The starting design is an 89-residue helical minibinder that rests two helices against loops of its target, a RidA family protein from a Chloroflexota bacterium. None of these binders has been made or assayed, so every structure and outcome is computed.

Target: MPKKAINPDGLFKANFYSQGVRAGNTVFIAGQVGAVAAGTVAGGGNDFKAEAKQAMENIRKVVETAGGKMSDVVRLTCFMTDMGLGKDLYPAIEAAFPGVKPAVTAIVVKSLGSLTYKVEIEGTAVIE

Starting design: MSKEEKAEKLAREIERGYKEREESIREFAKQGDEAKVLLNVLFAEEMLDNARELFRKNGLTGKYLKEAEKRAKERIKRLKELAERLLSQ

The binder's helix 1 lies along the target's Ser111–Tyr117 loop and reaches its Thr40. Helix 2 touches that same loop, then runs past the target's Phe12–Tyr17 stretch. Each design is built on the current lead, initially this one, and compared with it. In the questions, replaced residues are the binder's and those they touch are the target's.

Q: Gly17 grazes Ala38 and Thr40, Glu20 packs on Thr40 and Thr116, Glu27 on Leu115, and Met47 on Phe12. Is G17Q/E20D/E27I/M47T predicted to weaken binding?

A: Yes, predicted binding weakens, and no reliable pose emerges. Shorter side chains at 20 and 47 may lose reach, but no replacement is isolated.

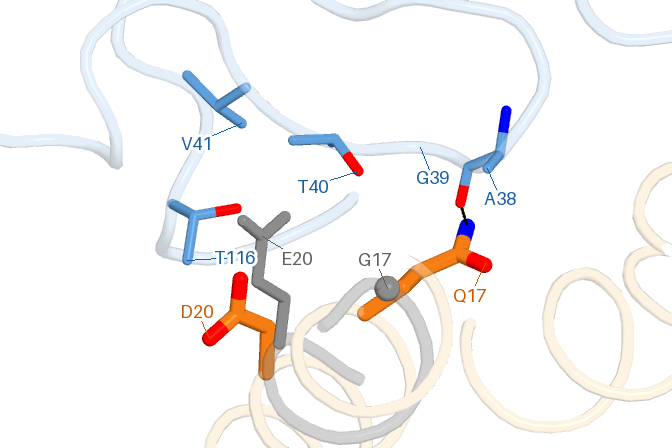
E20D and G17Q near the target's Ala38, Thr40 and Thr116, with old side chains gray, new ones orange and target residues blue. Dashes in these pictures mark polar contacts in a single prediction; the description keeps to bonds found in a majority of the models.

Q: Ser24 hydrogen-bonds to Ser114 and the Leu115 backbone, Glu53 forms a salt bridge with Lys13, and Leu79 makes no lasting contact. Does S24N/E53K/L79N damage modelled binding?

A: It doesn't; modelled binding is stable, and the current lead stays. Asn24 keeps both hydrogen bonds and packs on the target's Ser114, perhaps offsetting the lost salt bridge.

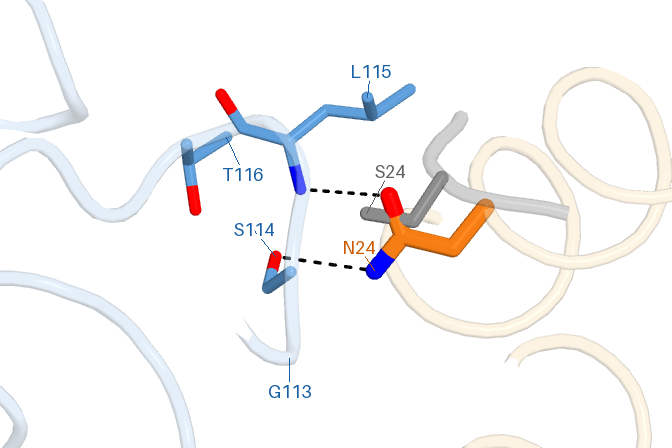
S24N beside the target's Ser114 and Leu115.

Q: Glu13 skims Ala38 and Thr40, Phe43 packs on Phe12, Phe16 and Tyr17, and Glu46 hydrogen-bonds to Asn15 while touching Phe12 and Phe16. Does E13K/F43L/E46Y qualify as a predicted improvement?

A: It doesn't; predicted binding drops sharply, leaving no credible pose. Leucine may underfill the target's aromatic patch, while tyrosine may crowd it.

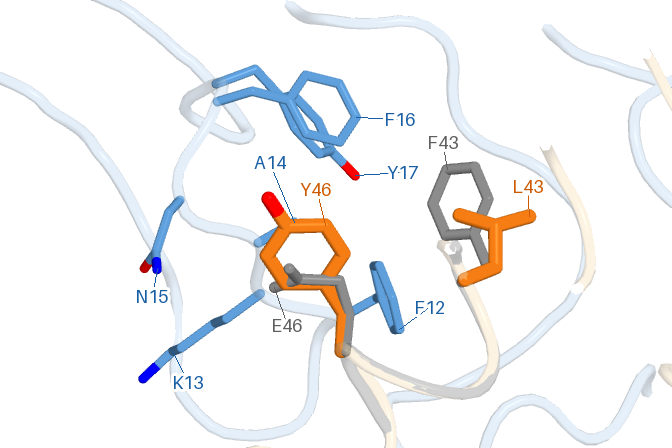
E46Y and F43L near the target's Phe12, Asn15 and Phe16.

Q: Ser24 bonds to Ser114 and Leu115, Phe28 packs on Ser111 and Ser114, Leu42 rests on Phe16, and Lys57 grazes Asp9. With S24K/F28H/L42S/K57E, would the modelled binder hold on more firmly?

A: No, far less firmly in the model, which cannot place it with confidence. Lysine may be too long for the hydrogen bonds at 24.

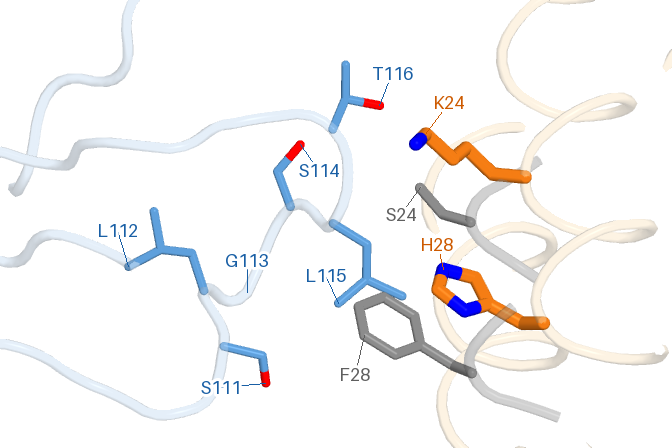
F28H and S24K along the target's Ser111–Thr116.

Q: Ile14 brushes Ala38, Lys36 bonds to Ser111, Phe43 meets the aromatic patch, and Asn50 bonds to the Lys13 backbone. Is predicted binding worse or better with I14L/K36R/F43W/N50K?

A: Much worse, with no dependable pose predicted. Tryptophan may be too bulky, and Lys50 would bring positive charge toward the target's Lys13.

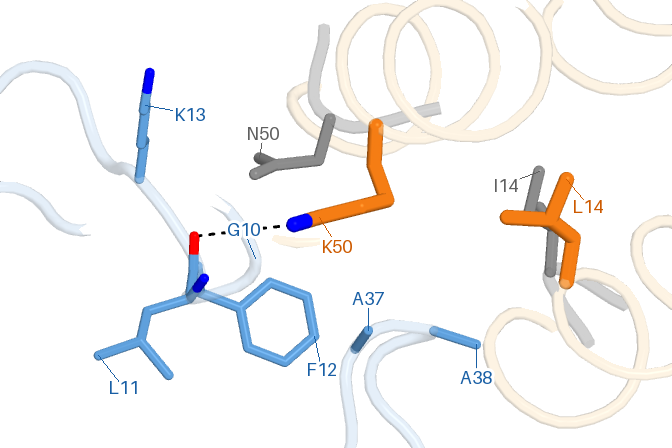
N50K and I14L near the target's Phe12, Lys13 and Ala38.

Q: Leu39 skims Gly113, Phe43 and Glu46 cover Phe12 and Phe16, and Glu53 pairs with Lys13. In which direction does L39D/F43L/E46V/E53Y push computed binding?

A: Steeply downward, and the computed pose is uncertain. Valine cannot make side-chain hydrogen bonds, and the smaller Leu43 may compound the loss.

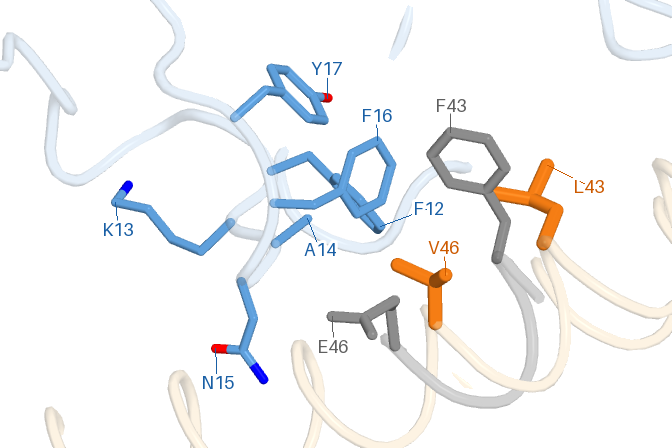
E46V and F43L facing the target's Phe12–Tyr17.

Q: Glu20 touches Thr116, Phe28 Ser114, Phe43 the aromatic patch, and Asn50 Phe12 and Lys13. Does E20Q/F28P/F43L/N50D make a weaker predicted binder?

A: Yes, predicted to be far weaker, without a convincing pose. Proline could disrupt helix 1, and both aromatic contacts are given up together.

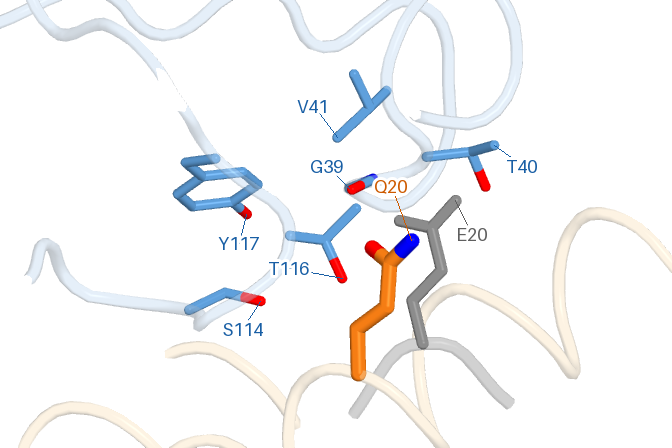
E20Q near the target's Thr40, Ser114 and Thr116.

Q: Arg16 and Gly17 graze Thr40, Asn40 bonds to the Gly113 backbone, and Phe43 packs on the aromatic patch. Does R16Y/G17Y/N40K/F43I harm expected binding?

A: It does; expected binding suffers badly, and no pose is trustworthy. Every design replacing the binder's Phe43 has fared this way, suggesting its ring matters, although other replacements always accompany it.

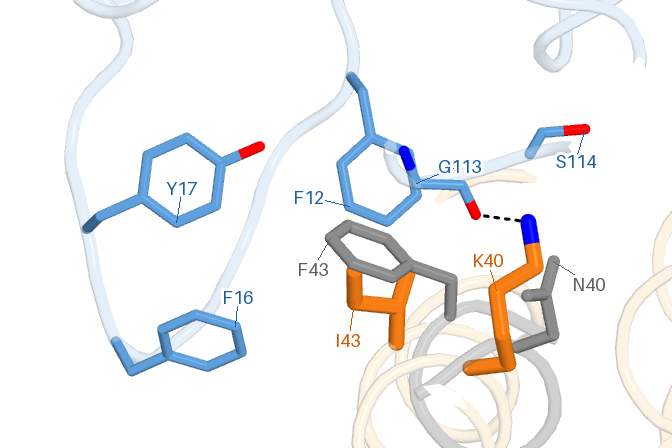
F43I and N40K near the target's Phe12, Phe16 and Gly113.

Q: Met47 packs on Phe12, and Glu53 pairs with Lys13 while lying near the like-charged Asp9. Does M47Q/E53K count as a predicted gain?

A: It doesn't; predicted binding is flat, so neither replacement is kept. Gln47 still touches the target's Phe12 and adds a hydrogen bond to its Ala38 backbone. Lys53 now faces a like charge in the target's Lys13, possibly cancelling that benefit.

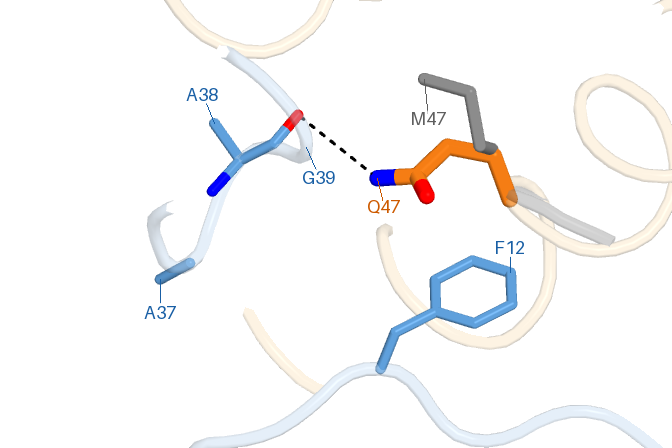
M47Q between the target's Phe12 and Ala38.

Q: Ser24 bonds to Ser114 and Leu115, Leu42 rests on Phe16, Met47 rests on Phe12, and Lys57 skims Asp9. Would S24T/L42I/M47L/K57E give a firmer modelled grip?

A: No, the modelled grip is much looser and the pose unreliable. Threonine and isoleucine branch near the backbone and may suit these helices poorly, but the cause is unresolved.

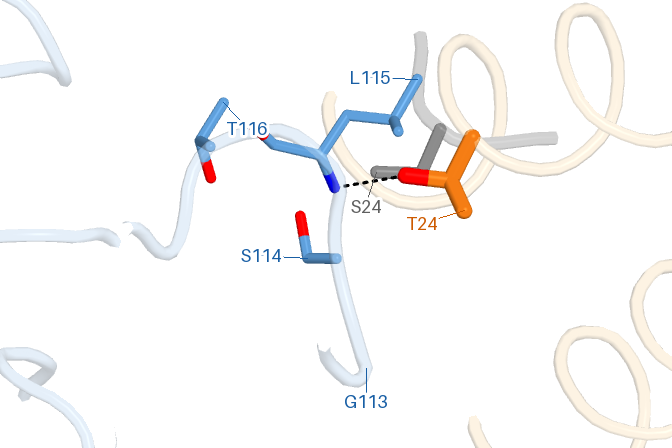
S24T next to the target's Ser114 and Leu115.

Q: Ser24 bonds to Ser114 and Leu115, while Glu46 bonds to both the side chain and backbone of Asn15. Is predicted binding worse or better with S24N/E46S?

A: Better in the prediction, and this design becomes the current lead. Asn24 again adds packing on the target's Ser114. Ser46 keeps the bond to the target's Asn15 backbone and packs on its Phe12 and Ala14. A small polar residue probably nestles better against this loop, though the credit cannot be divided.

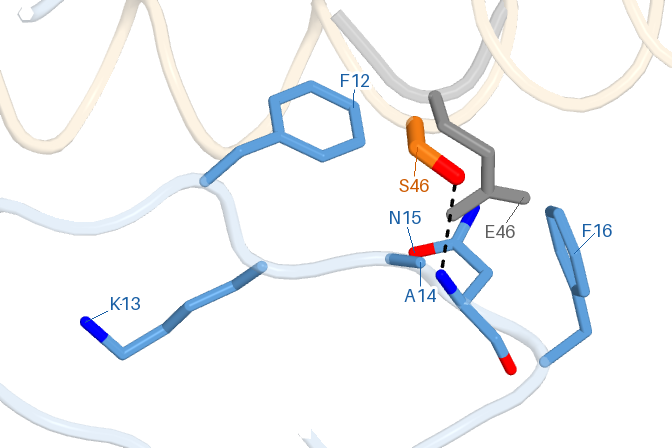
E46S against the target's Phe12, Ala14 and Asn15.

Q: Glu45 grazes Asn15, and Ser46 bonds to its backbone. Which way does E45L/S46M move computed binding?

A: Computed binding moves downward. Met46 touches more of the loop but loses the hydrogen bond, and the binder's Leu39 and Phe43 slip off the target's Phe16. The extra bulk may hold helix 2 away.

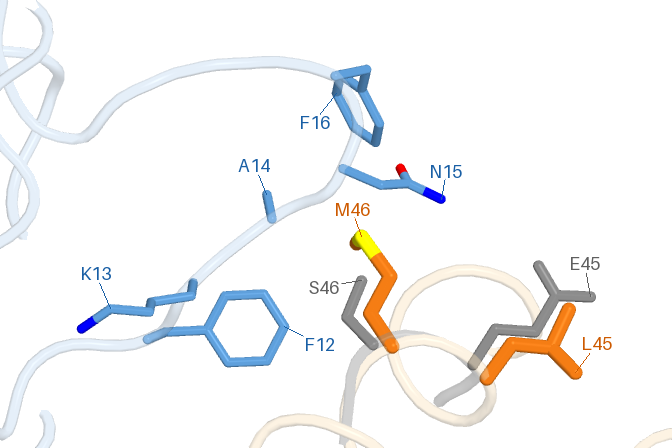
S46M and E45L beside the target's Phe12–Phe16.

Q: Glu13 skims Ala38 and Thr40, Glu20 now bonds to Ser114 and Thr116, and Glu45 brushes Asn15. Is E13T/E20P/E45A expected to weaken binding?

A: Yes, weaker binding is expected. Pro20 loses those hydrogen bonds, only grazes the target's Thr116, and may distort helix 1.

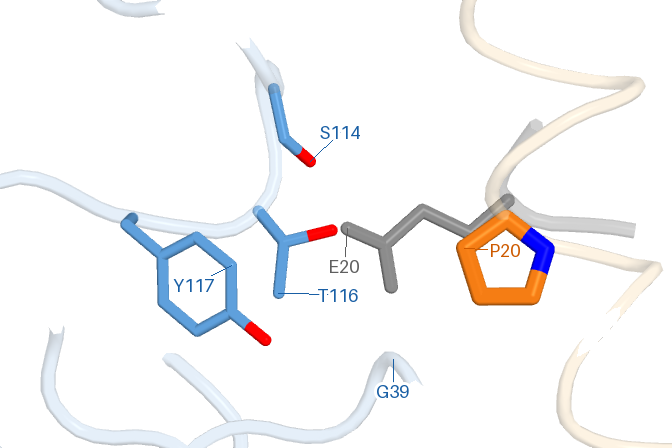
E20P near the target's Ser114 and Thr116.

Q: Glu13 skims Thr40, Glu20 bonds to Ser114 and Thr116, Ser46 bonds to Asn15, and Glu53 pairs with Lys13. Does E13K/E20K/S46H/E53V damage predicted binding?

A: It does; predicted binding suffers severely, with no secure pose. Histidine may crowd position 46, and valine cannot keep the salt bridge.

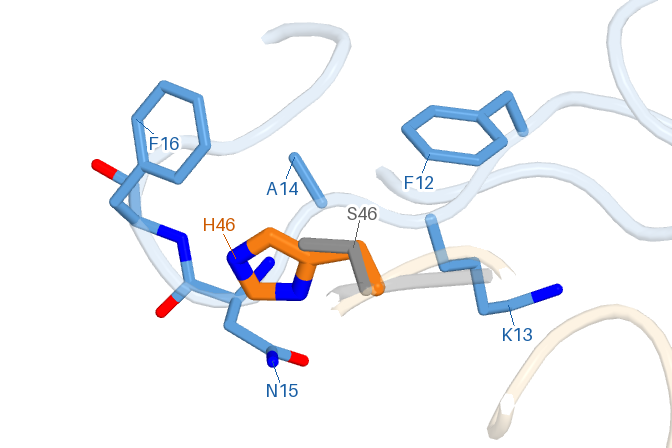
S46H, laid onto the current lead's pose, near the target's Phe12 and Asn15.

Q: Glu20 bonds to Ser114 and Thr116, while Glu13 lightly touches Thr40, Arg21 Tyr117, and Glu45 Asn15. Does E13Q/E20D/R21G/E45Q qualify as a modelled improvement?

A: It doesn't; modelled binding goes down, despite a new backbone bond from Gln45 to the target's Asn15. Asp20 makes only glancing contact and Gly21 none that lasts. Glycine may also loosen helix 1.

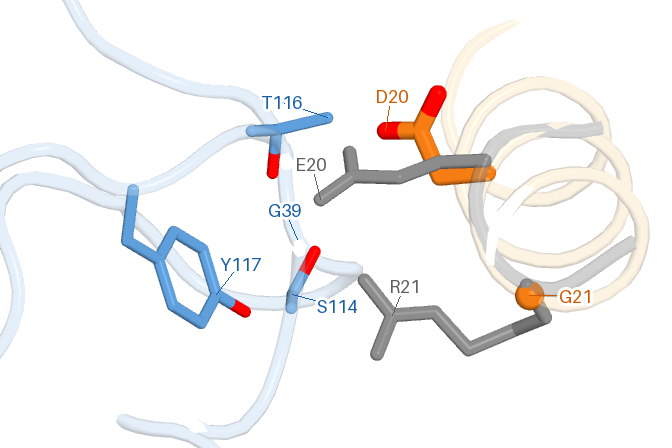
E20D and R21G near the target's Thr116 and Tyr117.

Q: Gly17 skims Thr40, Leu42 packs on Phe16, and Met47 packs on Phe12. With G17A/L42G/M47Q, would the predicted hold be firmer?

A: Yes, it is predicted to be firmer, making this the current lead. Ala17 packs on the target's Gly39, and Gln47 again bonds to its Ala38 backbone. Gly42 nearly leaves the target's Phe16, but the binder's Leu39 and Leu54 gain the target's Gly113 and Ala38, respectively. Helix 2 may be seating more closely.

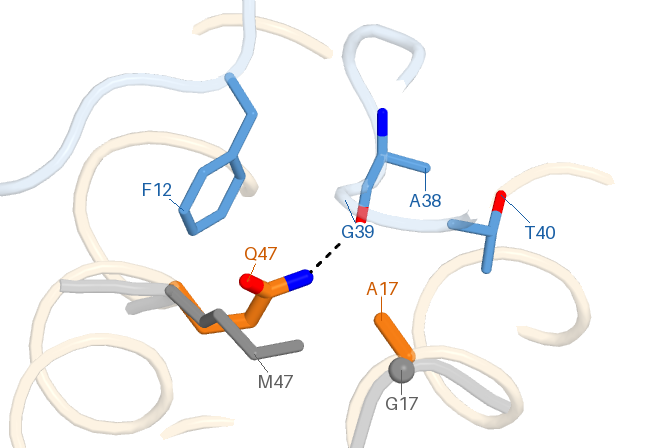
M47Q and G17A near the target's Phe12, Ala38 and Gly39.

Q: Tyr18 has no lasting contact, Glu20 packs on Thr116, Glu23 grazes Leu115, and Asp49 grazes Asn15. Is computed binding worse or better with Y18F/E20D/E23M/D49N?

A: Computed binding is better, and these replacements are kept. Asn49 hydrogen-bonds to the target's Asn15, Asp20 stays on its Thr116, and the binder's Arg21 regains a bond to its Tyr117, though Ala17 loses its packing. These bonds plausibly help; contacts reveal no role for Phe18 or Met23. E20D also appears in weaker designs, so its own effect is unclear.

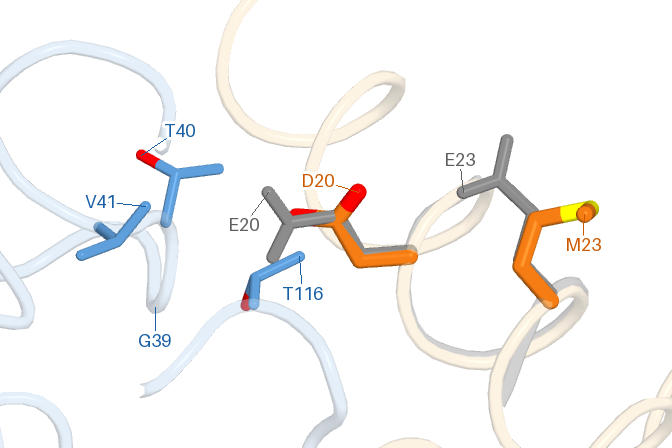
E20D and E23M near the target's Thr40 and Thr116.

This last design is the best overall, with a confidently modelled interface and far better predicted binding than the start. It carries G17A/Y18F/E20D/E23M/S24N/L42G/E46S/M47Q/D49N.

Final design: MSKEEKAEKLAREIERAFKDREMNIREFAKQGDEAKVLLNVGFAESQLNNARELFRKNGLTGKYLKEAEKRAKERIKRLKELAERLLSQ

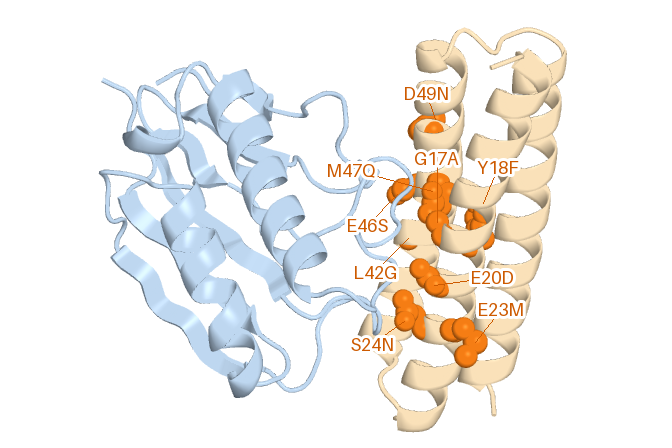
The final complex, target pale blue and binder pale orange, with side chains that differ from the start as orange spheres.

The predictions favor a binder that combines compact polar side chains with a few hydrophobic anchors. On the target's Phe12–Phe16 stretch, they favor an aromatic Phe43, a small Ser46, and amides at 47, 49 and 50, which bond to the target's Ala38, Asn15 and Lys13, respectively. The binder's Glu53 supplies a salt bridge, though comparable designs manage without it.

Along the target's Ser111–Tyr117 loop, they favor hydrogen bonds from the binder's Arg21, Asn24, Lys36 and Asn40, with packing from Phe28, Leu39 and an acidic residue at 20. They disfavor replacing Phe43, larger residues in place of Ser46, and proline in helix 1. Because replacements always come in groups, each preference remains an inference.